# Mutating an antibody Fv against an antitoxin protein

Our target was an antitoxin Xre/MbcA/ParS toxin-binding domain-containing protein from Gammaproteobacteria.

Target sequence: MTGTFDVRYAKALEHAERVLGGRRVAERWMLTPRLGLEGRRPVDLLGNQEDFELLETFLQRIEYGVYH

Starting Fv, numbered sequentially along each chain: VH: EVQLVQSGAEVKKPGASVKVSCKASGYTFTSDYMHWVRQAPGQGLEWIGYIYPSDGYTTYRRKFQGRVTMTADTSTSTVYMELSSLRSEDTAVYYCARLDSDSISDPVKAYWGQGTLVTVSS VL: DVQVTQSPSSLSASVGDRVTITCRSSQSLDNDDVLSLLSWYLHKPGKAPQLLIYEVSNRASGVPDRFSGSGSGTDFTLTISSLQPEDFATYYCQQQVGRQYTFGQGTKVEIK

Backbone model:
Amino acid sequence: MTGTFDVRYAKALEHAERVLGGRRVAERWMLTPRLGLEGRRPVDLLGNQEDFELLETFLQRIEYGVYH
Amino acid sequence: EVQLVQSGAEVKKPGASVKVSCKASGYTFTSDYMHWVRQAPGQGLEWIGYIYPSDGYTTYRRKFQGRVTMTADTSTSTVYMELSSLRSEDTAVYYCARLDSDSISDPVKAYWGQGTLVTVSS
Amino acid sequence: DVQVTQSPSSLSASVGDRVTITCRSSQSLDNDDVLSLLSWYLHKPGKAPQLLIYEVSNRASGVPDRFSGSGSGTDFTLTISSLQPEDFATYYCQQQVGRQYTFGQGTKVEIK
Repeated sequence: MTGTFDVRYAKALEHAERVLGGRRVAERWMLTPRLGLEGRRPVDLLGNQEDFELLETFLQRIEYGVYH
Repeated sequence: EVQLVQSGAEVKKPGASVKVSCKASGYTFTSDYMHWVRQAPGQGLEWIGYIYPSDGYTTYRRKFQGRVTMTADTSTSTVYMELSSLRSEDTAVYYCARLDSDSISDPVKAYWGQGTLVTVSS
Repeated sequence: DVQVTQSPSSLSASVGDRVTITCRSSQSLDNDDVLSLLSWYLHKPGKAPQLLIYEVSNRASGVPDRFSGSGSGTDFTLTISSLQPEDFATYYCQQQVGRQYTFGQGTKVEIK
């Protein structure tokens, strides 16, 4: 049975994959501190719903800012 | 063993369309992107775009937007690239390719089809 | 769109020579929000391209140690430390920035 963290990880990774152009680059991105997350790693935002929504919003902003 | 087997050579007239197939085996077809790359005679490699077969998501180079369509048939593990409104400049060898791997912990491996010559002539 | 330019367009060399090929991107690959990746391919007539280097400096499986890659920012280099007979080919750098992929125009390495 997949836990809540695992569900959020799968969703975030799928979203990051589409925004960043591949699974491999998305996995690395998830593990690397981001200035846009105040130095936090994306994986560290998966522990609760509020932080997860911040991460999802951040990915939306990247997609809009990079490709539009 | 990963294999990408493409359809045979095509001869087309200007204004026509061509549809090239790429049948994949030896890996989970729906878990990886399929790219198309071409090389015109005497020219370098030119990336066309990719498709993610699981949901059909595509991205094309801007130059080809509006003329190229990529599709996938998961029941036959086959990707198709259709290029319309052909011109003589579209004469090239077209390759399907896997350019990456699924996991950060694995080395990247690239696999290419054998190439399909498309000739556009009057 | 991001463009990549290789230098030189061609070169002549002898077996045993050290060969250096450069690739310059129109944009820096060091981006905090979006990762960009540079790879090197070898291409011989009648064969499919062969991956040599991925993610700037990692050799692909089965690629000899004489091939190495380096660089950062906008400038990247492929080095062949001691050219072998099988290395006469055309070399391409390939950049990925997000969802877009771009090949350089190629560098033809010919026997002197």

All structures and binding effects here were model predictions, and experiments might show something different.

## Light-chain L to E at position 35

With the starting design as the baseline, this mutation raised predicted affinity, and it was kept. Leucine had rested against target V25 and R28. Glutamate held on to R28 and formed a salt bridge with target R34. That charge pair probably outweighed the loss of the V25 contact and of one between light-chain V34 and target V66.

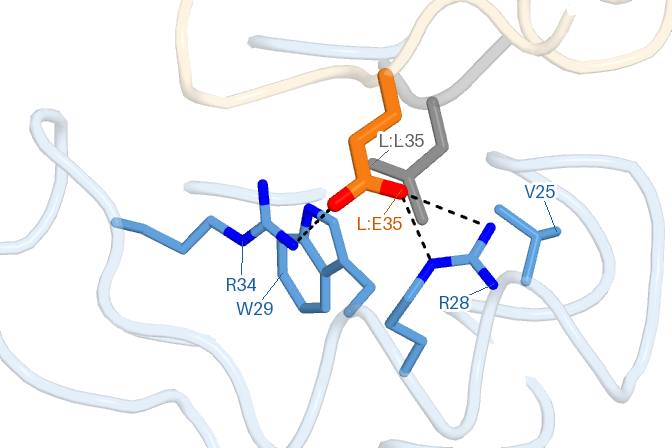
Light-chain L to E at position 35, with the old side chain gray, the new one orange, and target V25, R28, W29 and R34 blue. Only one of the repeated predictions is pictured each time, with dashes for its possible hydrogen bonds; some don't hold up in repeat predictions, and the text doesn't count them.

## Light-chain D to Y at position 33

This candidate was predicted to leave binding unchanged, so aspartate stayed. Tyrosine gave up hydrogen bonds to target W29, L35 and G36, kept touching F58 and reached I62. Neighbouring light-chain D32 took over bonds to W29 and G36, which may have compensated.

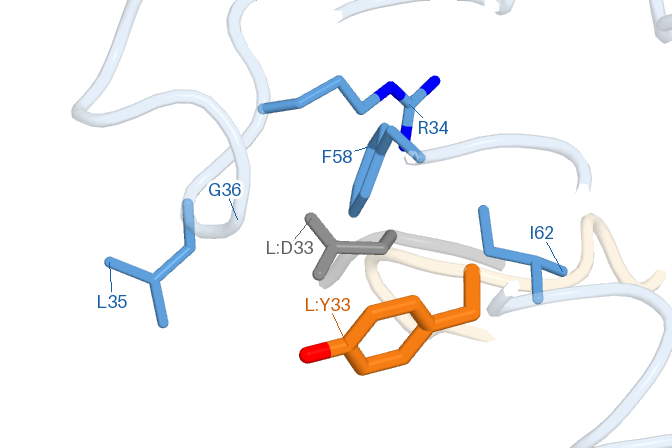
Light-chain D to Y at position 33, with target R34, L35, G36, F58 and I62.

## Light-chain V to L at position 97

Leucine versus the best design so far: equivalent in the model, and not adopted. Both side chains only grazed target Y67.

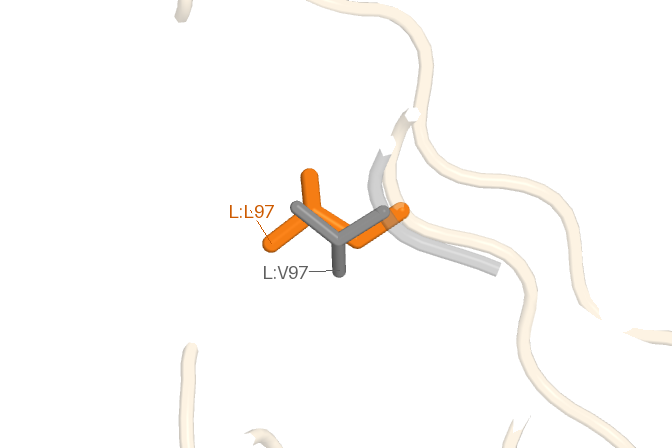
Light-chain V to L at position 97, with no target residue near enough to draw.

## Heavy-chain Y to V at position 33 and Y to S at position 50

This candidate brought no predicted gain or loss, and both tyrosines stayed. Heavy-chain Y33 had hydrogen-bonded to target E17 and R18 and lain against G22, whereas valine merely brushed G21. Serine lost only a marginal contact with G21. The contacts did not explain why those bonds were dispensable.

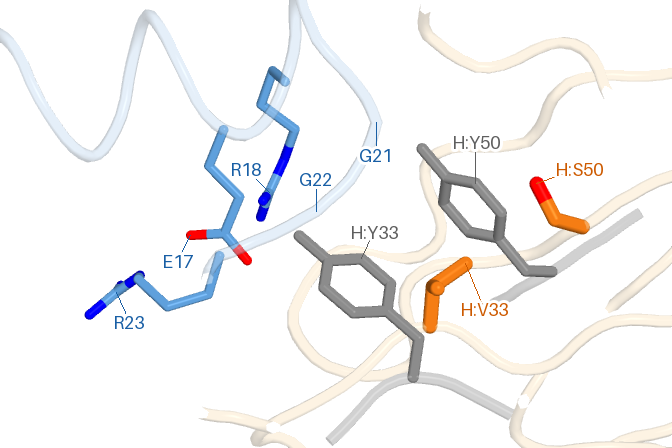
Heavy-chain Y to V at position 33 and Y to S at position 50, with target E17, R18 and G21 to R23.

## Heavy-chain D to N at position 55

As I read the prediction, this mutation was a loss for binding, and it was dropped. Aspartate had formed a salt bridge with target R18. Asparagine made no lasting contact, and heavy-chain Y57 also let go of R18. Since the two side chains are similar in size, the missing charge was the likely cause.

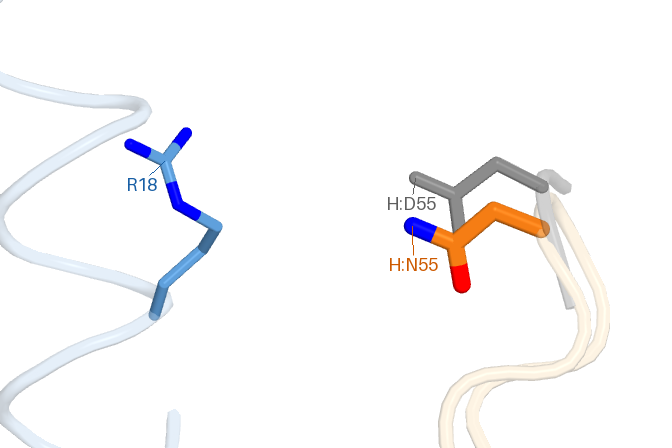
Heavy-chain D to N at position 55, with target R18.

## Heavy-chain I to L at position 104

Against the best design so far, this mutation kept predicted affinity at baseline, so isoleucine remained. Both isomers lay against target E27 and R28 and bonded to E27 through their backbone. Leucine added packing and a backbone hydrogen bond with target R24, to no evident benefit.

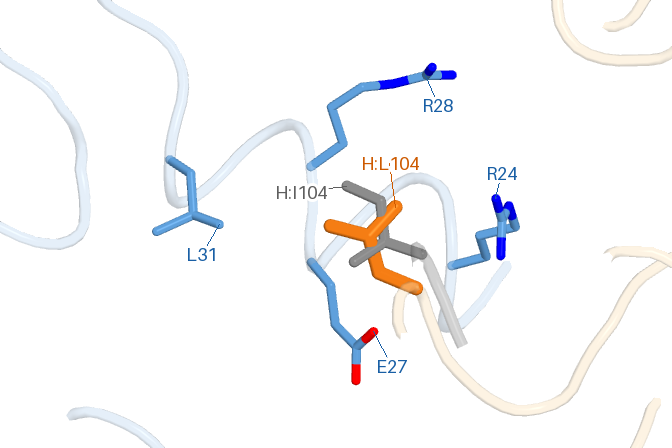
Heavy-chain I to L at position 104, with target R24, E27, R28 and L31.

## Heavy-chain Y to Q at position 57 and light-chain R to I at position 99

This pair was predicted to weaken binding and was discarded. Glutamine preserved tyrosine's contact with target R18 and added a hydrogen bond. Isoleucine kept contacts with target G21 and Y67, but lost arginine's salt bridge to E63 and its bond to the R18 backbone. I suspected those losses, although neither mutation was tested alone.

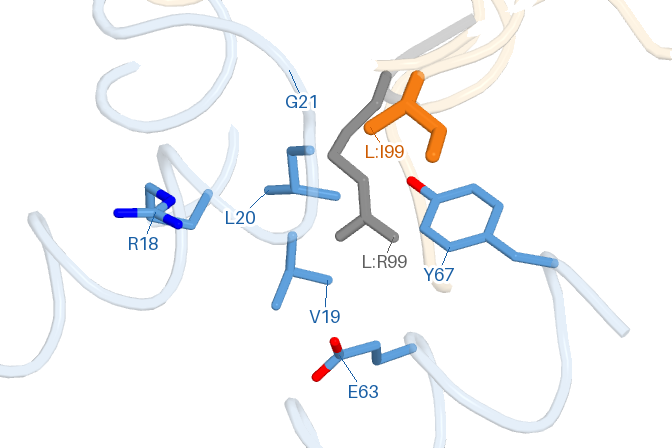
Light-chain R to I at position 99, with target R18 to G21, E63 and Y67.

## Heavy-chain Y to F at position 33 and light-chain Y to F at position 101

These phenylalanines versus the best design so far: weaker in the model, and rejected. Without its hydroxyl, heavy-chain residue 33 touched target E17 and R18 but no longer hydrogen-bonded to them. Light-chain residue 101 lost its bond to the target G21 backbone. Light-chain R99 also shifted, losing its salt bridge to target E63 and its bond to R18. Either mutation might have disturbed this polar network.

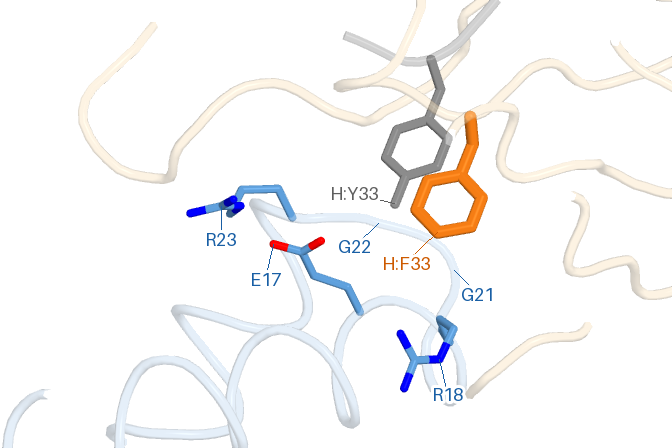
Heavy-chain Y to F at position 33, with target E17, R18 and G21 to R23.

## Heavy-chain D to T at position 55

The threonine candidate was one to drop, with weaker computed binding. Like asparagine, it lost both the salt bridge to target R18 and heavy-chain Y57's contact there. A second neutral replacement behaving alike strengthened the case for a negative charge.

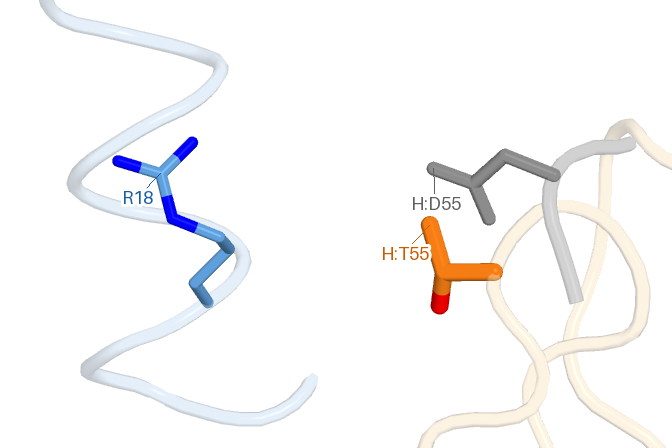
Heavy-chain D to T at position 55, with target R18.

## Light-chain V to Y at position 97

The way I saw it, this mutation was a predicted gain for binding, and it was carried forward. Where valine had skimmed target Y67, tyrosine settled against V66, and heavy-chain Y50 gained contact with target G21. The ring apparently reached a hydrophobic surface that valine and leucine had not.

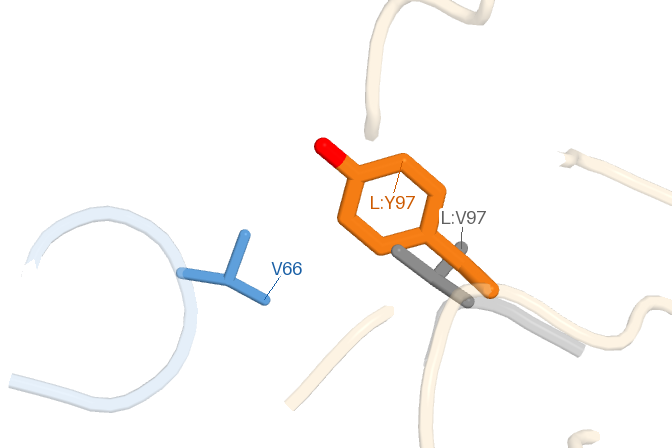
Light-chain V to Y at position 97, with target V66.

## Heavy-chain I to L at position 104, alongside light-chain Y97

On the updated design, this mutation again left predicted affinity at baseline and was not kept. Leucine added the same contacts with target R24, while heavy-chain D100 lost its salt bridge to that residue, possibly offsetting them.

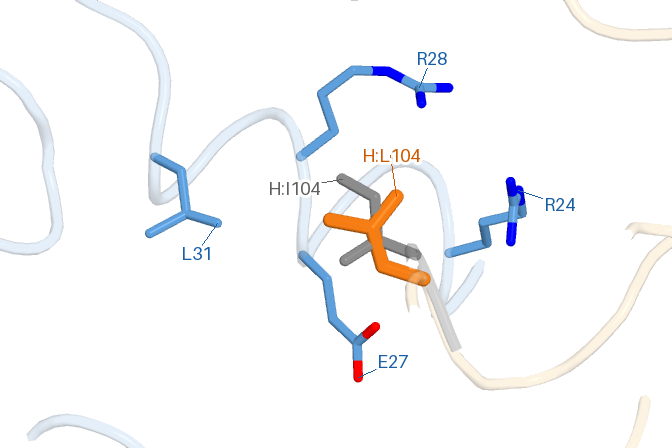
Heavy-chain I to L at position 104, with target R24, E27, R28 and L31.

## Heavy-chain S to E at position 101

This candidate was predicted to leave binding about the same, so serine stayed. Its hydrogen bond to target R24 gave way to a glancing contact, and light-chain Q96 lost its bond to the target G21 backbone. Putting an acid near an arginine did not guarantee a salt bridge.

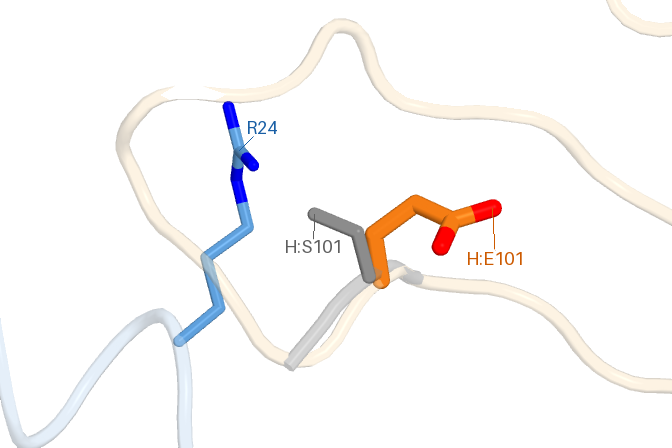
Heavy-chain S to E at position 101, with target R24.

## Heavy-chain S to Y at position 101 and light-chain D to V at position 33

This pair versus the best design so far: weaker by prediction, and set aside. Tyrosine lost serine's bond to target R24. Valine traded bonds to target W29 and G36, plus contact with F58, for contact with I62. Heavy-chain Y33 also lost its bond to target E17. Each position had tolerated a different substitution, so I could not assign the blame.

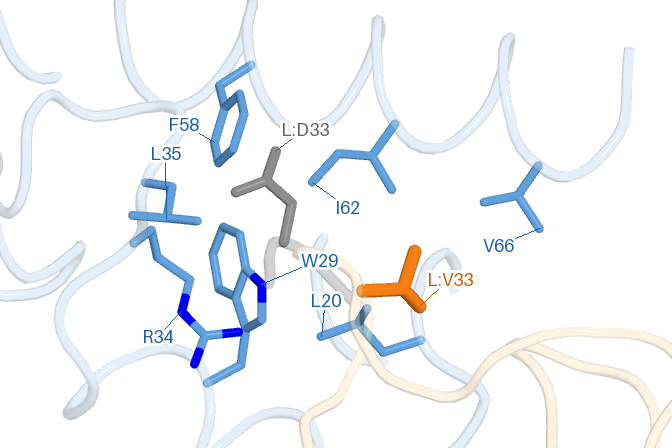
Light-chain D to V at position 33, with target residues including W29, F58 and I62.

## Heavy-chain Y to R at position 33 and light-chain Y to L at position 54

This candidate offered no computed gain or loss and was passed over. Arginine replaced the bonds to target E17 and R18 with one to the G21 backbone, while heavy-chain Y52 picked up E17. The framework leucine sat against target R24, which tyrosine had hardly reached. These exchanges may have cancelled out.

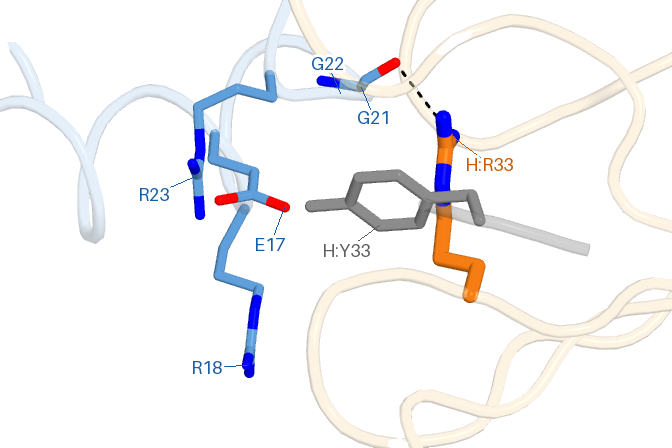
Heavy-chain Y to R at position 33, with target E17, R18 and G21 to R23.

## Light-chain R to Y at position 99

To my eye, this mutation was a large loss for predicted binding, and arginine stayed. Tyrosine retained the interactions with target Y67 but lost the E63 salt bridge, the bond to the R18 backbone and the G21 contact. Isoleucine had lost the same polar links, suggesting that arginine's charged tip was what mattered.

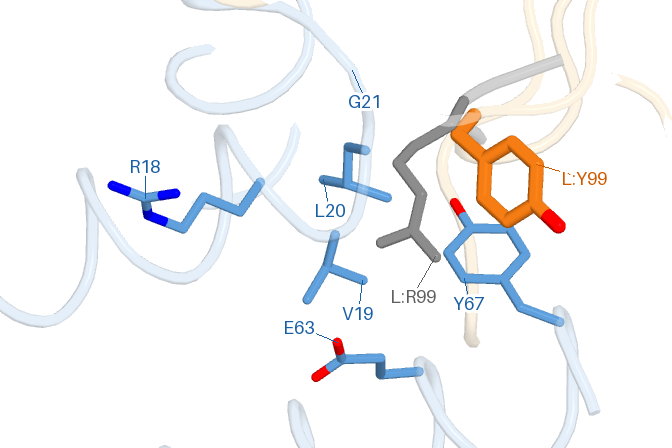
Light-chain R to Y at position 99, with target R18 to G21, E63 and Y67.

## Light-chain N to Y at position 31 and D to P at position 32

Relative to the best design so far, this pair raised predicted affinity and was kept. Asparagine had made no stable contact, whereas tyrosine lay across target I62, G65 and V66. Proline gave up aspartate's contacts with target R34 and L35, though light-chain D33 now leaned on R34. The ring may have buried hydrophobic surface and proline may have stiffened the loop, but their effects were not separated.

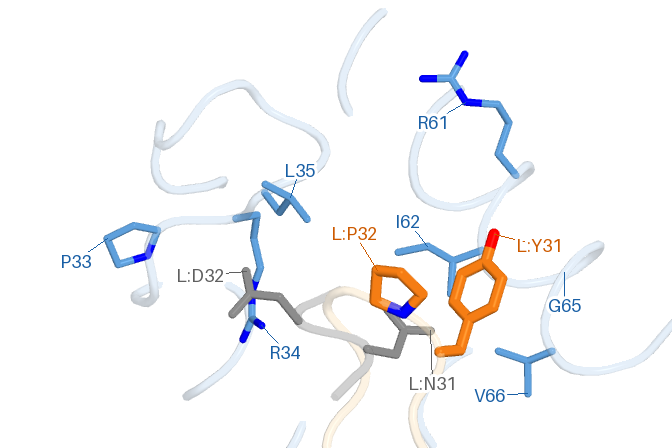
Light-chain N to Y at position 31 and D to P at position 32, with target residues including R34, L35, I62, G65 and V66.

## The final design and what the predictions favored

The best design overall was: VH: EVQLVQSGAEVKKPGASVKVSCKASGYTFTSDYMHWVRQAPGQGLEWIGYIYPSDGYTTYRRKFQGRVTMTADTSTSTVYMELSSLRSEDTAVYYCARLDSDSISDPVKAYWGQGTLVTVSS VL: DVQVTQSPSSLSASVGDRVTITCRSSQSLDYPDVESLLSWYLHKPGKAPQLLIYEVSNRASGVPDRFSGSGSGTDFTLTISSLQPEDFATYYCQQQYGRQYTFGQGTKVEIK

It carried four light-chain mutations, giving Y31, P32, E35 and Y97. Its predicted binding was far better than the start's, with moderate confidence in the modelled interface.

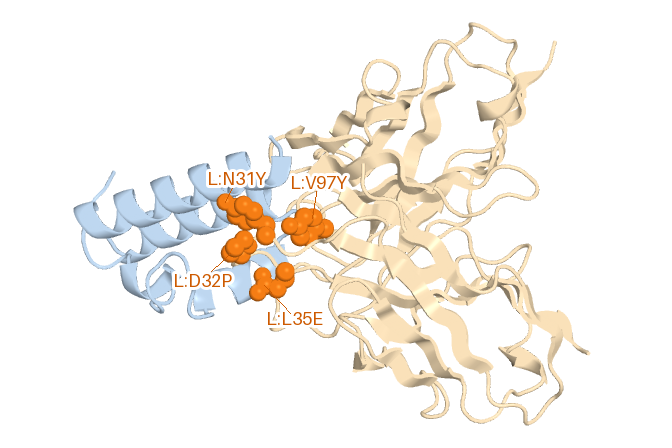
The final complex, with the target pale blue, the binder pale orange and the mutated side chains as orange spheres.

So what did this target want? The predictions favored matched charges: light-chain R99 facing target E63, heavy-chain D55 facing target R18, and light-chain E35 facing target R34. Light-chain E55 also paired with target R24 and R28, but was never varied.

They also favored aromatic rings near target V66: tyrosine at light-chain position 97, although its contact did not persist in the final model, and at position 31 together with proline at 32.

Substitutions at heavy-chain positions 33, 101 and 104 and light-chain position 33 brought no predicted gain. The changes to avoid were neutralizing heavy-chain D55, removing the hydroxyls of heavy-chain Y33 and light-chain Y101 together, combining heavy-chain Y101 with light-chain V33 and, above all, replacing light-chain R99.